# Interface mutations in a minibinder against a DUF5666 domain-containing protein

## The starting design and its site

The starting design was a 73-residue helical minibinder modelled against a DUF5666 domain-containing protein from the bacterial candidate phyla. All structures and outcomes were computed rather than measured, with the effect of each mutation judged from how a structure prediction scored the interface.

Target sequence, possibly a single domain of the protein: MTNTDKWEKVEMAPTWDFEESSEMIGTFIITEDKVGPNESKMHTFDVEGSIFGVWGNTVLDDRLKQVQPGDKAKIVYVGLEKSEKSGREYKNFEVYRSKKIGKSDES

Starting binder sequence: NNYAYYRRTIEELLNREGLEESIRRLGLKHVIDKIKNLIRQARRAGDEEMVRKLEKLLEEVERLYREKEARKQ

Folding the sequences together gives this model.
Amino acid sequence: MTNTDKWEKVEMAPTWDFEESSEMIGTFIITEDKVGPNESKMHTFDVEGSIFGVWGNTVLDDRLKQVQPGDKAKIVYVGLEKSEKSGREYKNFEVYRSKKIGKSDES
Amino acid sequence: NNYAYYRRTIEELLNREGLEESIRRLGLKHVIDKIKNLIRQARRAGDEEMVRKLEKLLEEVERLYREKEARKQ
Repeated sequence: MTNTDKWEKVEMAPTWDFEESSEMIGTFIITEDKVGPNESKMHTFDVEGSIFGVWGNTVLDDRLKQVQPGDKAKIVYVGLEKSEKSGREYKNFEVYRSKKIGKSDES
Repeated sequence: NNYAYYRRTIEELLNREGLEESIRRLGLKHVIDKIKNLIRQARRAGDEEMVRKLEKLLEEVERLYREKEARKQ
């Protein structure tokens, strides 16, 4: 067997563990829809030069709709909360968007 | 691809104050993931001296993480 190519293992990017650090600050890159068996979204960020994925849920997905590719954003995990209607627990988040000097492009 | 960019980031982590700030900001687990990526970048660039330095740093930070996790138990 001849292997003249330089091979590098293709690995999935790590995901942000909000139990390790409840606050993530990074630049939003892209959302991938319907990832994994539950059809969850994966939101990918550049965190100080490293790529991290953030698993979505209904709350986080909705709040990230206002964050455009290239925006610097802060995601804060605020804890487990119960839905008033269903009684089920869900992870709640706060999302902040940094304004750039000049025009902010929301399209 | 942009090893000059990664070298600046590496130098910040090799500085004690820079490392401590990154740990505070990102958490030990995420700093470990960041260092692993920087090792890959240094290897791609053929910078074996930097690979060795980063591998030593990784060992130290992983030890700190294991100690932190043990105290939670």

The binder sat on a patch of loops and strands in which target Trp16 and Phe52 lay among the acidic residues Asp17, Glu20 and Glu48. From helix 3, binder His30 packed against target Trp16, Asp17, Glu20 and Phe52, and binder Asp33 rested on target Pro14 and Phe52. From helix 2, binder Leu26 also met target Trp16, while binder Tyr5 in helix 1 lay against target Gly49. Salt bridges linked binder Arg25 and Lys34 to target Glu48, binder Lys29 to target Asp17, binder Arg44 to target Glu8, and binder Lys68 to target Glu20.

Each variant was made from, and compared with, the best design so far, called the incumbent. All mutations were in the binder.

## Helix 3 and the aromatic patch

H30K was predicted to weaken binding severely. Besides its packing, binder His30 had formed a hydrogen bond to the backbone of target Asp17, whereas the lysine variant could not be placed reliably on the target. A positive charge might seem suited to these acidic surroundings, but a long, flexible side chain probably could not reproduce the close fit of the ring.

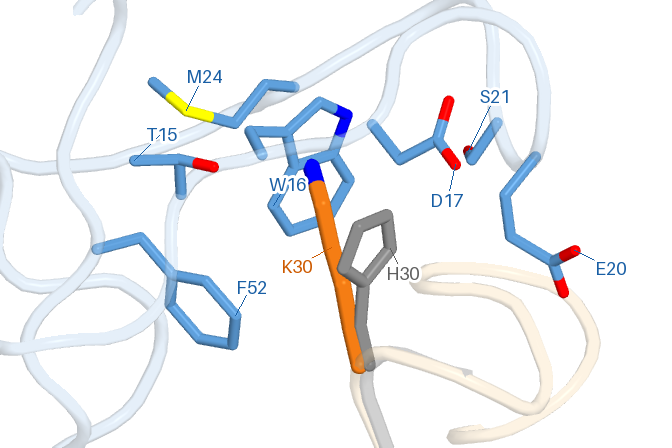
H30K is overlaid on the earlier design's pose near target Trp16, Asp17, Glu20 and Phe52, with the old side chain in gray, the new one in orange and target residues in blue. Throughout, dashed lines are the polar contacts of just the one model drawn; the text goes by what most predictions agree on, which may be fewer bonds.

The pair H30M and K34T came out far behind in the prediction, and its docking was uncertain. Methionine lacked the hydrogen bond donor of histidine. Threonine lacked the charge and reach of binder Lys34, which had engaged both the side chain and the backbone of target Glu48 and leaned on target Ser50. Either mutation, or both, could have been responsible.

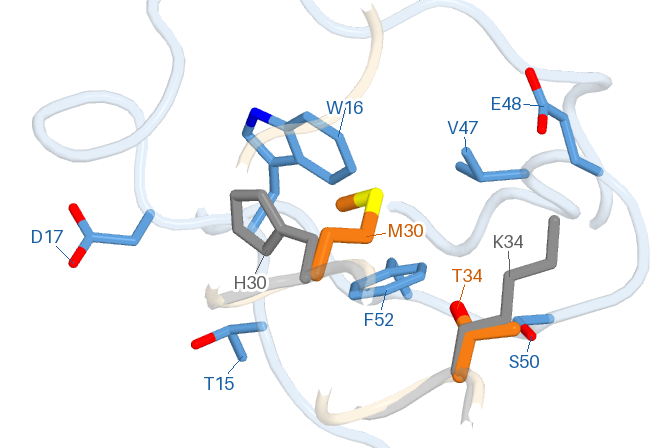
H30M and K34T are overlaid on the earlier design's pose beside target Trp16, Asp17, Glu48, Ser50 and Phe52.

N37H, farther along helix 3, was inferior by the score. Binder Asn37 had only grazed target Ser50, yet the histidine variant had no dependable binding geometry. The larger ring may have been hard to accommodate, although so slight a starting contact explained little.

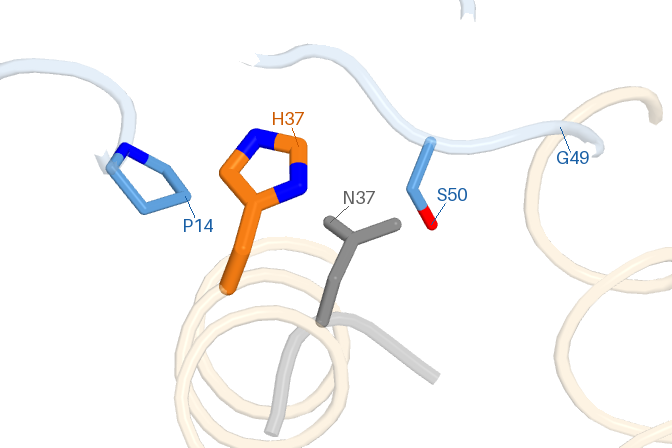
N37H is shown with target Pro14, Gly49 and Ser50.

H30N was predicted to strengthen binding, and this variant became the incumbent. Binder Asn30 kept the hydrogen bond to the backbone of target Asp17 and the packing against target Trp16 and Phe52, but no longer lay against target Glu20. Elsewhere, the backbone of binder Arg25 gained a hydrogen bond to target Ser21, binder Lys29 lost its salt bridge to target Asp17, and binder Lys34 lost its hydrogen bond to the backbone of target Glu48. The compact amide plausibly supplied the same polar anchor as histidine with an easier fit.

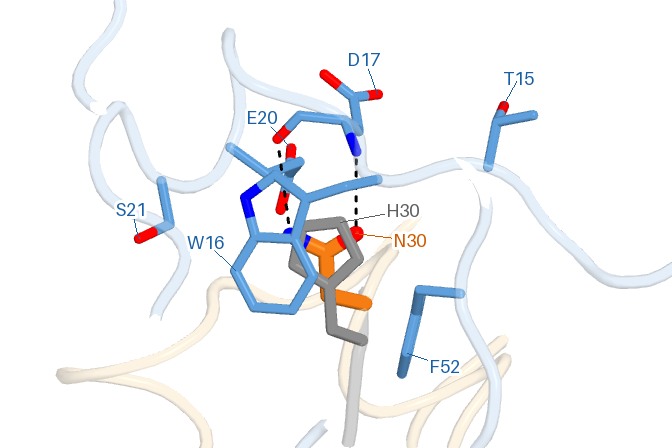
H30N is shown among target Trp16, Asp17, Glu20, Ser21 and Phe52.

## Helix 2 and the following loop

The charge reversal R25E was predicted to be strongly deleterious. Binder Arg25 had paired with target Glu48, and with glutamate in its place the model found no trustworthy arrangement of the two chains. The likely cause was the exchange of an attraction for a repulsion between carboxylates.

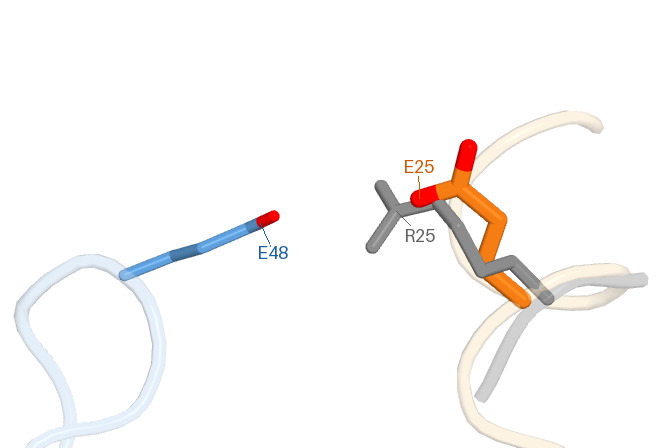
R25E is shown next to target Glu48.

L26M came out ahead in the prediction and was carried forward with H30N. Binder Leu26 had packed against target Trp16 alone, whereas Met26 reached target Phe52 as well. Methionine is longer and more flexible than leucine, and its sulfur interacts well with aromatic rings, which probably let it cover the patch more fully.

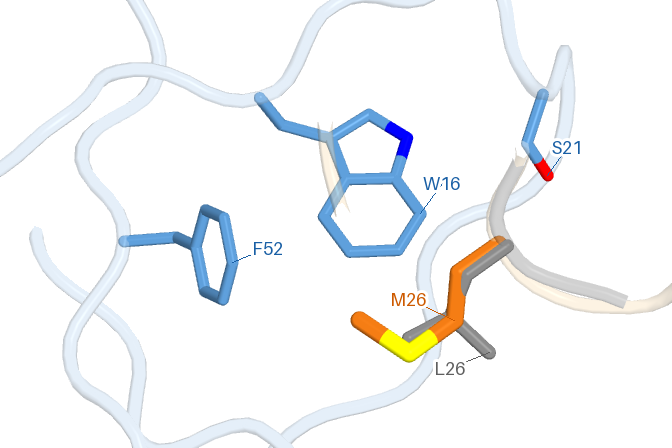
L26M is shown with target Trp16, Ser21 and Phe52.

G27L, in the loop between helices 2 and 3, was far inferior by the score. Binder Gly27 had made only glancing contact with target Glu20 and Ser21, but the leucine variant could not be docked with confidence. Glycine can adopt backbone angles that are costly for other residues, so its role may have been to shape the turn between the contacting helices.

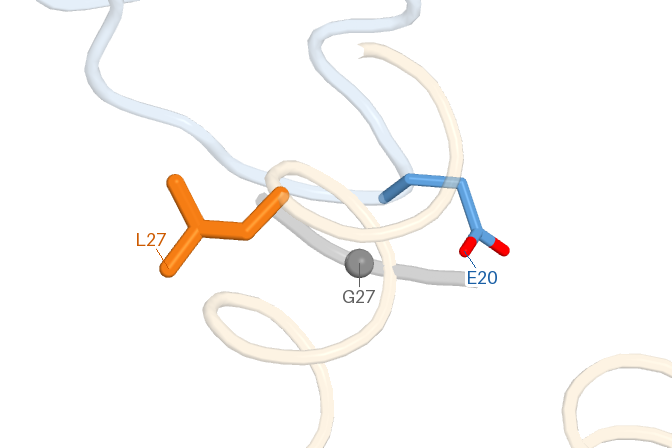
G27L is overlaid on the earlier design's pose near target Glu20.

A smaller, polar replacement at the same position, G27T, also fell far behind in the prediction. The placement of the binder was again unresolved, which suggested that the hydrophobicity of leucine had not been the main difficulty. A turn that required glycine, or a lack of room for a side chain, would fit both results.

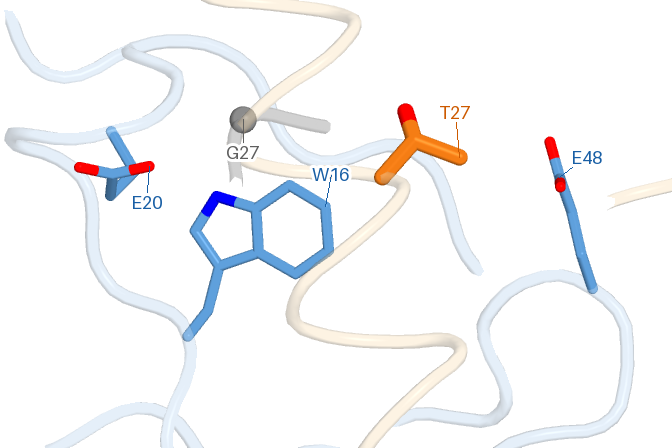
G27T is overlaid on the earlier design's pose with target Trp16, Glu20 and Glu48.

## The flank around target Glu48 and the interface rim

Together, T9K and K34H were predicted to strengthen binding greatly, and both entered the incumbent. In helix 1, binder Thr9 had scarcely reached target Glu48, whereas Lys9 formed a salt bridge with it. In helix 3, the salt bridge from binder Lys34 to that glutamate was lost, but His34 packed against target Glu48 and Ser50 and hydrogen-bonded to the serine. Binder Tyr6 also gained a hydrogen bond to the backbone of target Gly49, and binder Glu12 came close to the like charge of target Glu48. In effect, the charge pairing moved to helix 1 while a polar ring occupied position 34. Neither mutation was tested alone, so the gain could be assigned only to the pair.

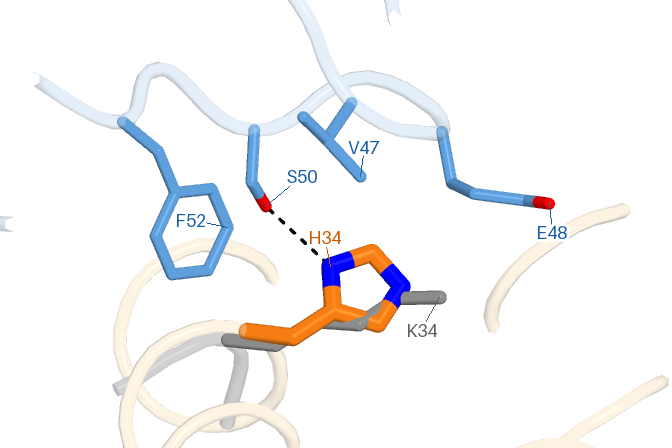
K34H is shown with target Val47, Glu48, Ser50 and Phe52.

L28R, at the start of helix 3, was predicted to be neutral and was not retained. Both leucine and arginine hydrogen-bonded to target Glu20 through the binder's backbone, a contact that needs no particular side chain. The added positive charge formed no salt bridge.

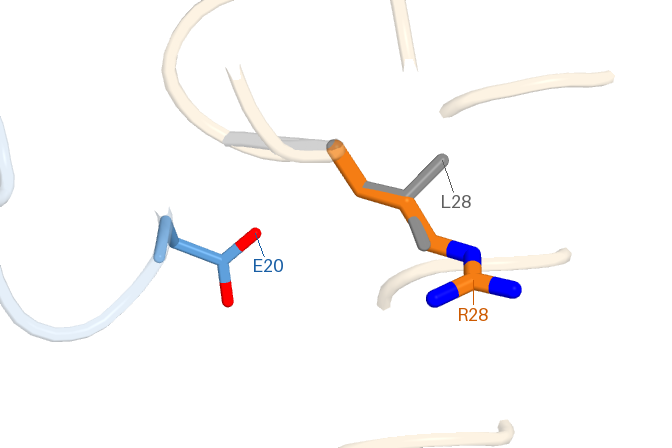
L28R is shown beside target Glu20.

E48M, which changed the binder's own Glu48 in helix 4, came out about level with the incumbent and was set aside. Neither glutamate nor methionine made persistent contact with the target, consistent with a position outside the interface.

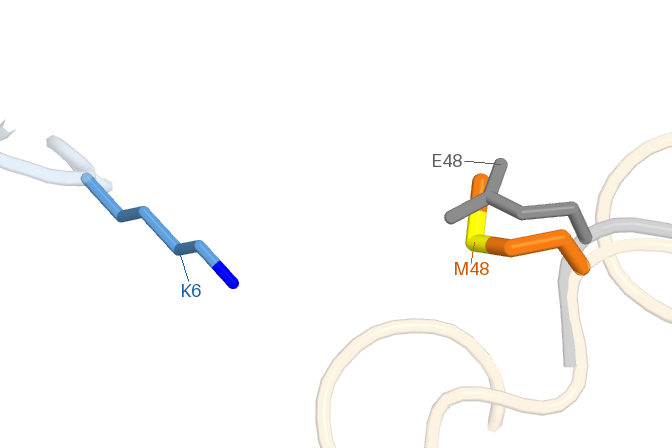
The binder mutation E48M is shown with target Lys6.

E12H left predicted binding essentially unchanged, and the incumbent stood. Histidine removed the negative charge of binder Glu12 from the vicinity of target Glu48 but made no stable contact of its own, and binder Tyr6 lost its hydrogen bond to the backbone of target Gly49. The repulsion may have been weak, or its relief may have been offset by the lost bond.

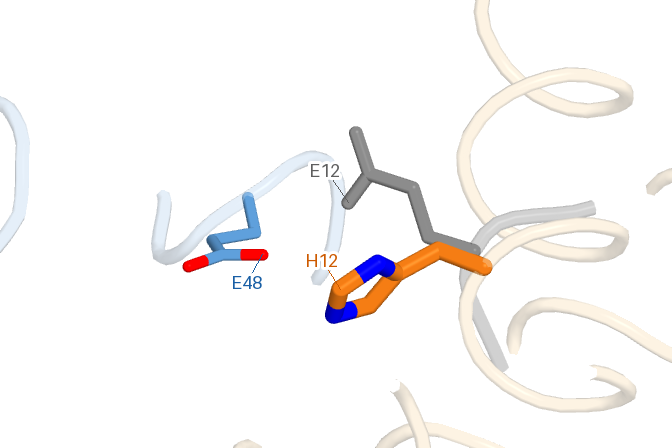
E12H is shown near target Glu48.

## Along helix 3 and its neighbours

Combining G27Q with D33L was predicted to be highly deleterious. Binder Asp33 had rested on target Pro14 and Phe52, a nonpolar surface that might have suited leucine, but the double variant yielded no reliable complex. The loss of binder Gly27 could have sufficed, given the earlier mutations there, so the effect of D33L itself remained unknown.

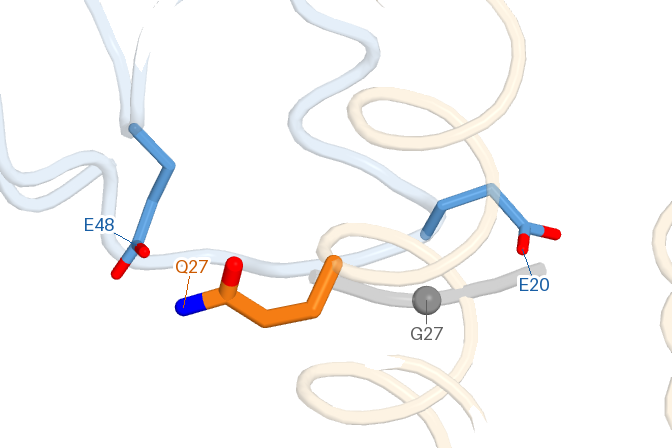
G27Q is overlaid on the earlier design's pose near target Glu20 and Glu48.

By the score, R43N was about equivalent to the incumbent, and it was not adopted. Unlike its neighbour Arg44, which paired with target Glu8, binder Arg43 had no lasting contact with the target. Asparagine made none either.

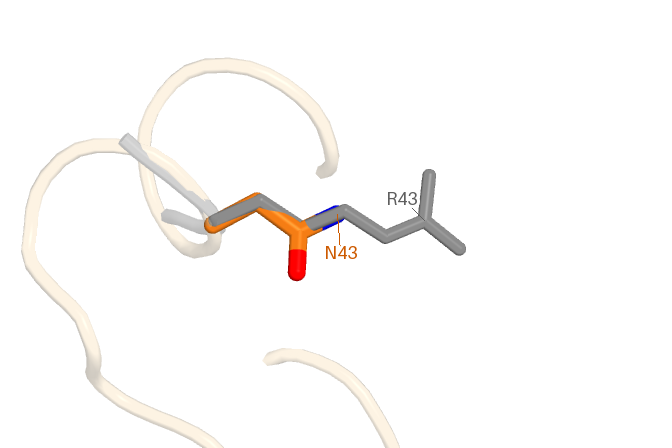
R43N is shown with no target residue close enough to be drawn.

The variant carrying M26H and N30F came out far behind in the prediction. Binder His26 hydrogen-bonded to target Glu48 instead of covering target Trp16 and Phe52. Binder Phe30 packed against target Trp16, Val47, Glu48 and Phe52, but could not donate the hydrogen bond that Asn30 had made to the backbone of target Asp17. Binder Arg25 also lost its links to target Ser21 and Glu48, while binder Glu69 was no longer near the like charge of target Glu20. The broad packing of phenylalanine apparently did not make up for these losses, although the contributions of the two mutations could not be separated.

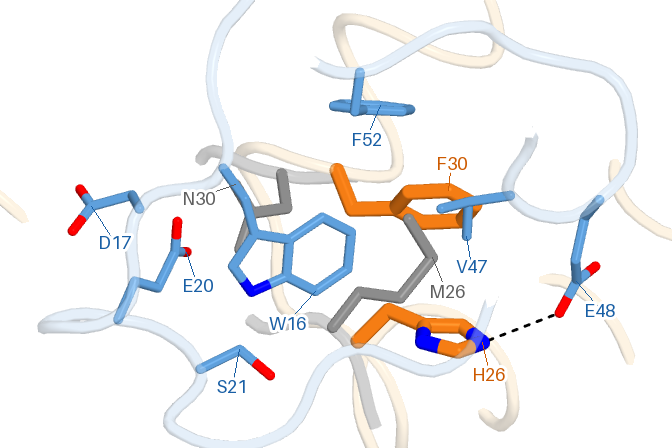
M26H and N30F are shown among target Trp16, Asp17, Val47, Glu48 and Phe52.

K9S with N37H was predicted to weaken binding. Binder Ser9 hydrogen-bonded to the backbone of target Glu48 in place of the lysine salt bridge. In the incumbent, binder Asn37 had by now formed hydrogen bonds to target Ser50 and the backbone of target Gly49; His37 kept only the latter and packed against target Ser50 and Ile51. New hydrogen bonds joined binder Tyr5 to target Asp46 and the backbone of binder His34 to target Ser50, while that from binder Tyr6 to target Gly49 disappeared. The missing salt bridge may have mattered, but N37H alone had been unfavorable in the starting design, so either mutation could have contributed.

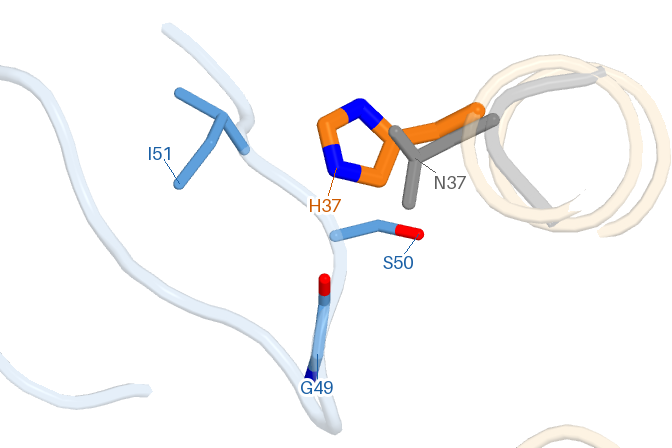
N37H is shown with target Gly49, Ser50 and Ile51.

## The whole interface

The best design carried T9K, L26M, H30N and K34H. It was far superior to the starting design by the score, and its interface was predicted with confidence.

Final binder sequence: NNYAYYRRKIEELLNREGLEESIRRMGLKNVIDHIKNLIRQARRAGDEEMVRKLEKLLEEVERLYREKEARKQ

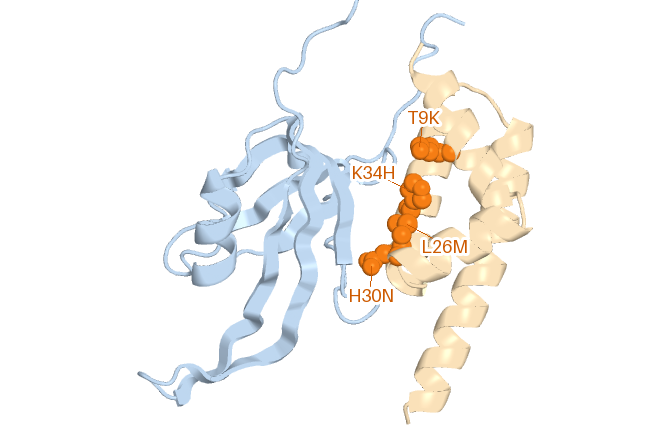
The final complex is shown with the target in pale blue, the binder in pale orange and the side chains that differ from the start as orange spheres.

The predictions favored a binder that covered the target's aromatic patch while satisfying the polar groups around it. At the center, they preferred a flexible, nonpolar methionine at binder position 26 against target Trp16 and Phe52, glycine in the turn at 27, and a compact hydrogen bond donor, asparagine, at 30 facing the backbone of target Asp17. On the flank, the favored design presented positive side chains at positions 9 and 25 to target Glu48, with binder His34 and Asn37 hydrogen-bonding to target Ser50. The support for binder Lys9 and His34 applied to them as a pair.

The predictions disfavored replacing binder Gly27, an acidic residue at 25, histidine at 37 and lysine at 30. Methionine and phenylalanine at 30 also fared poorly, though each was tested only alongside another mutation. The changes tried at binder positions 12, 28, 43 and 48, where the new side chains did not engage the target, offered no predicted advantage.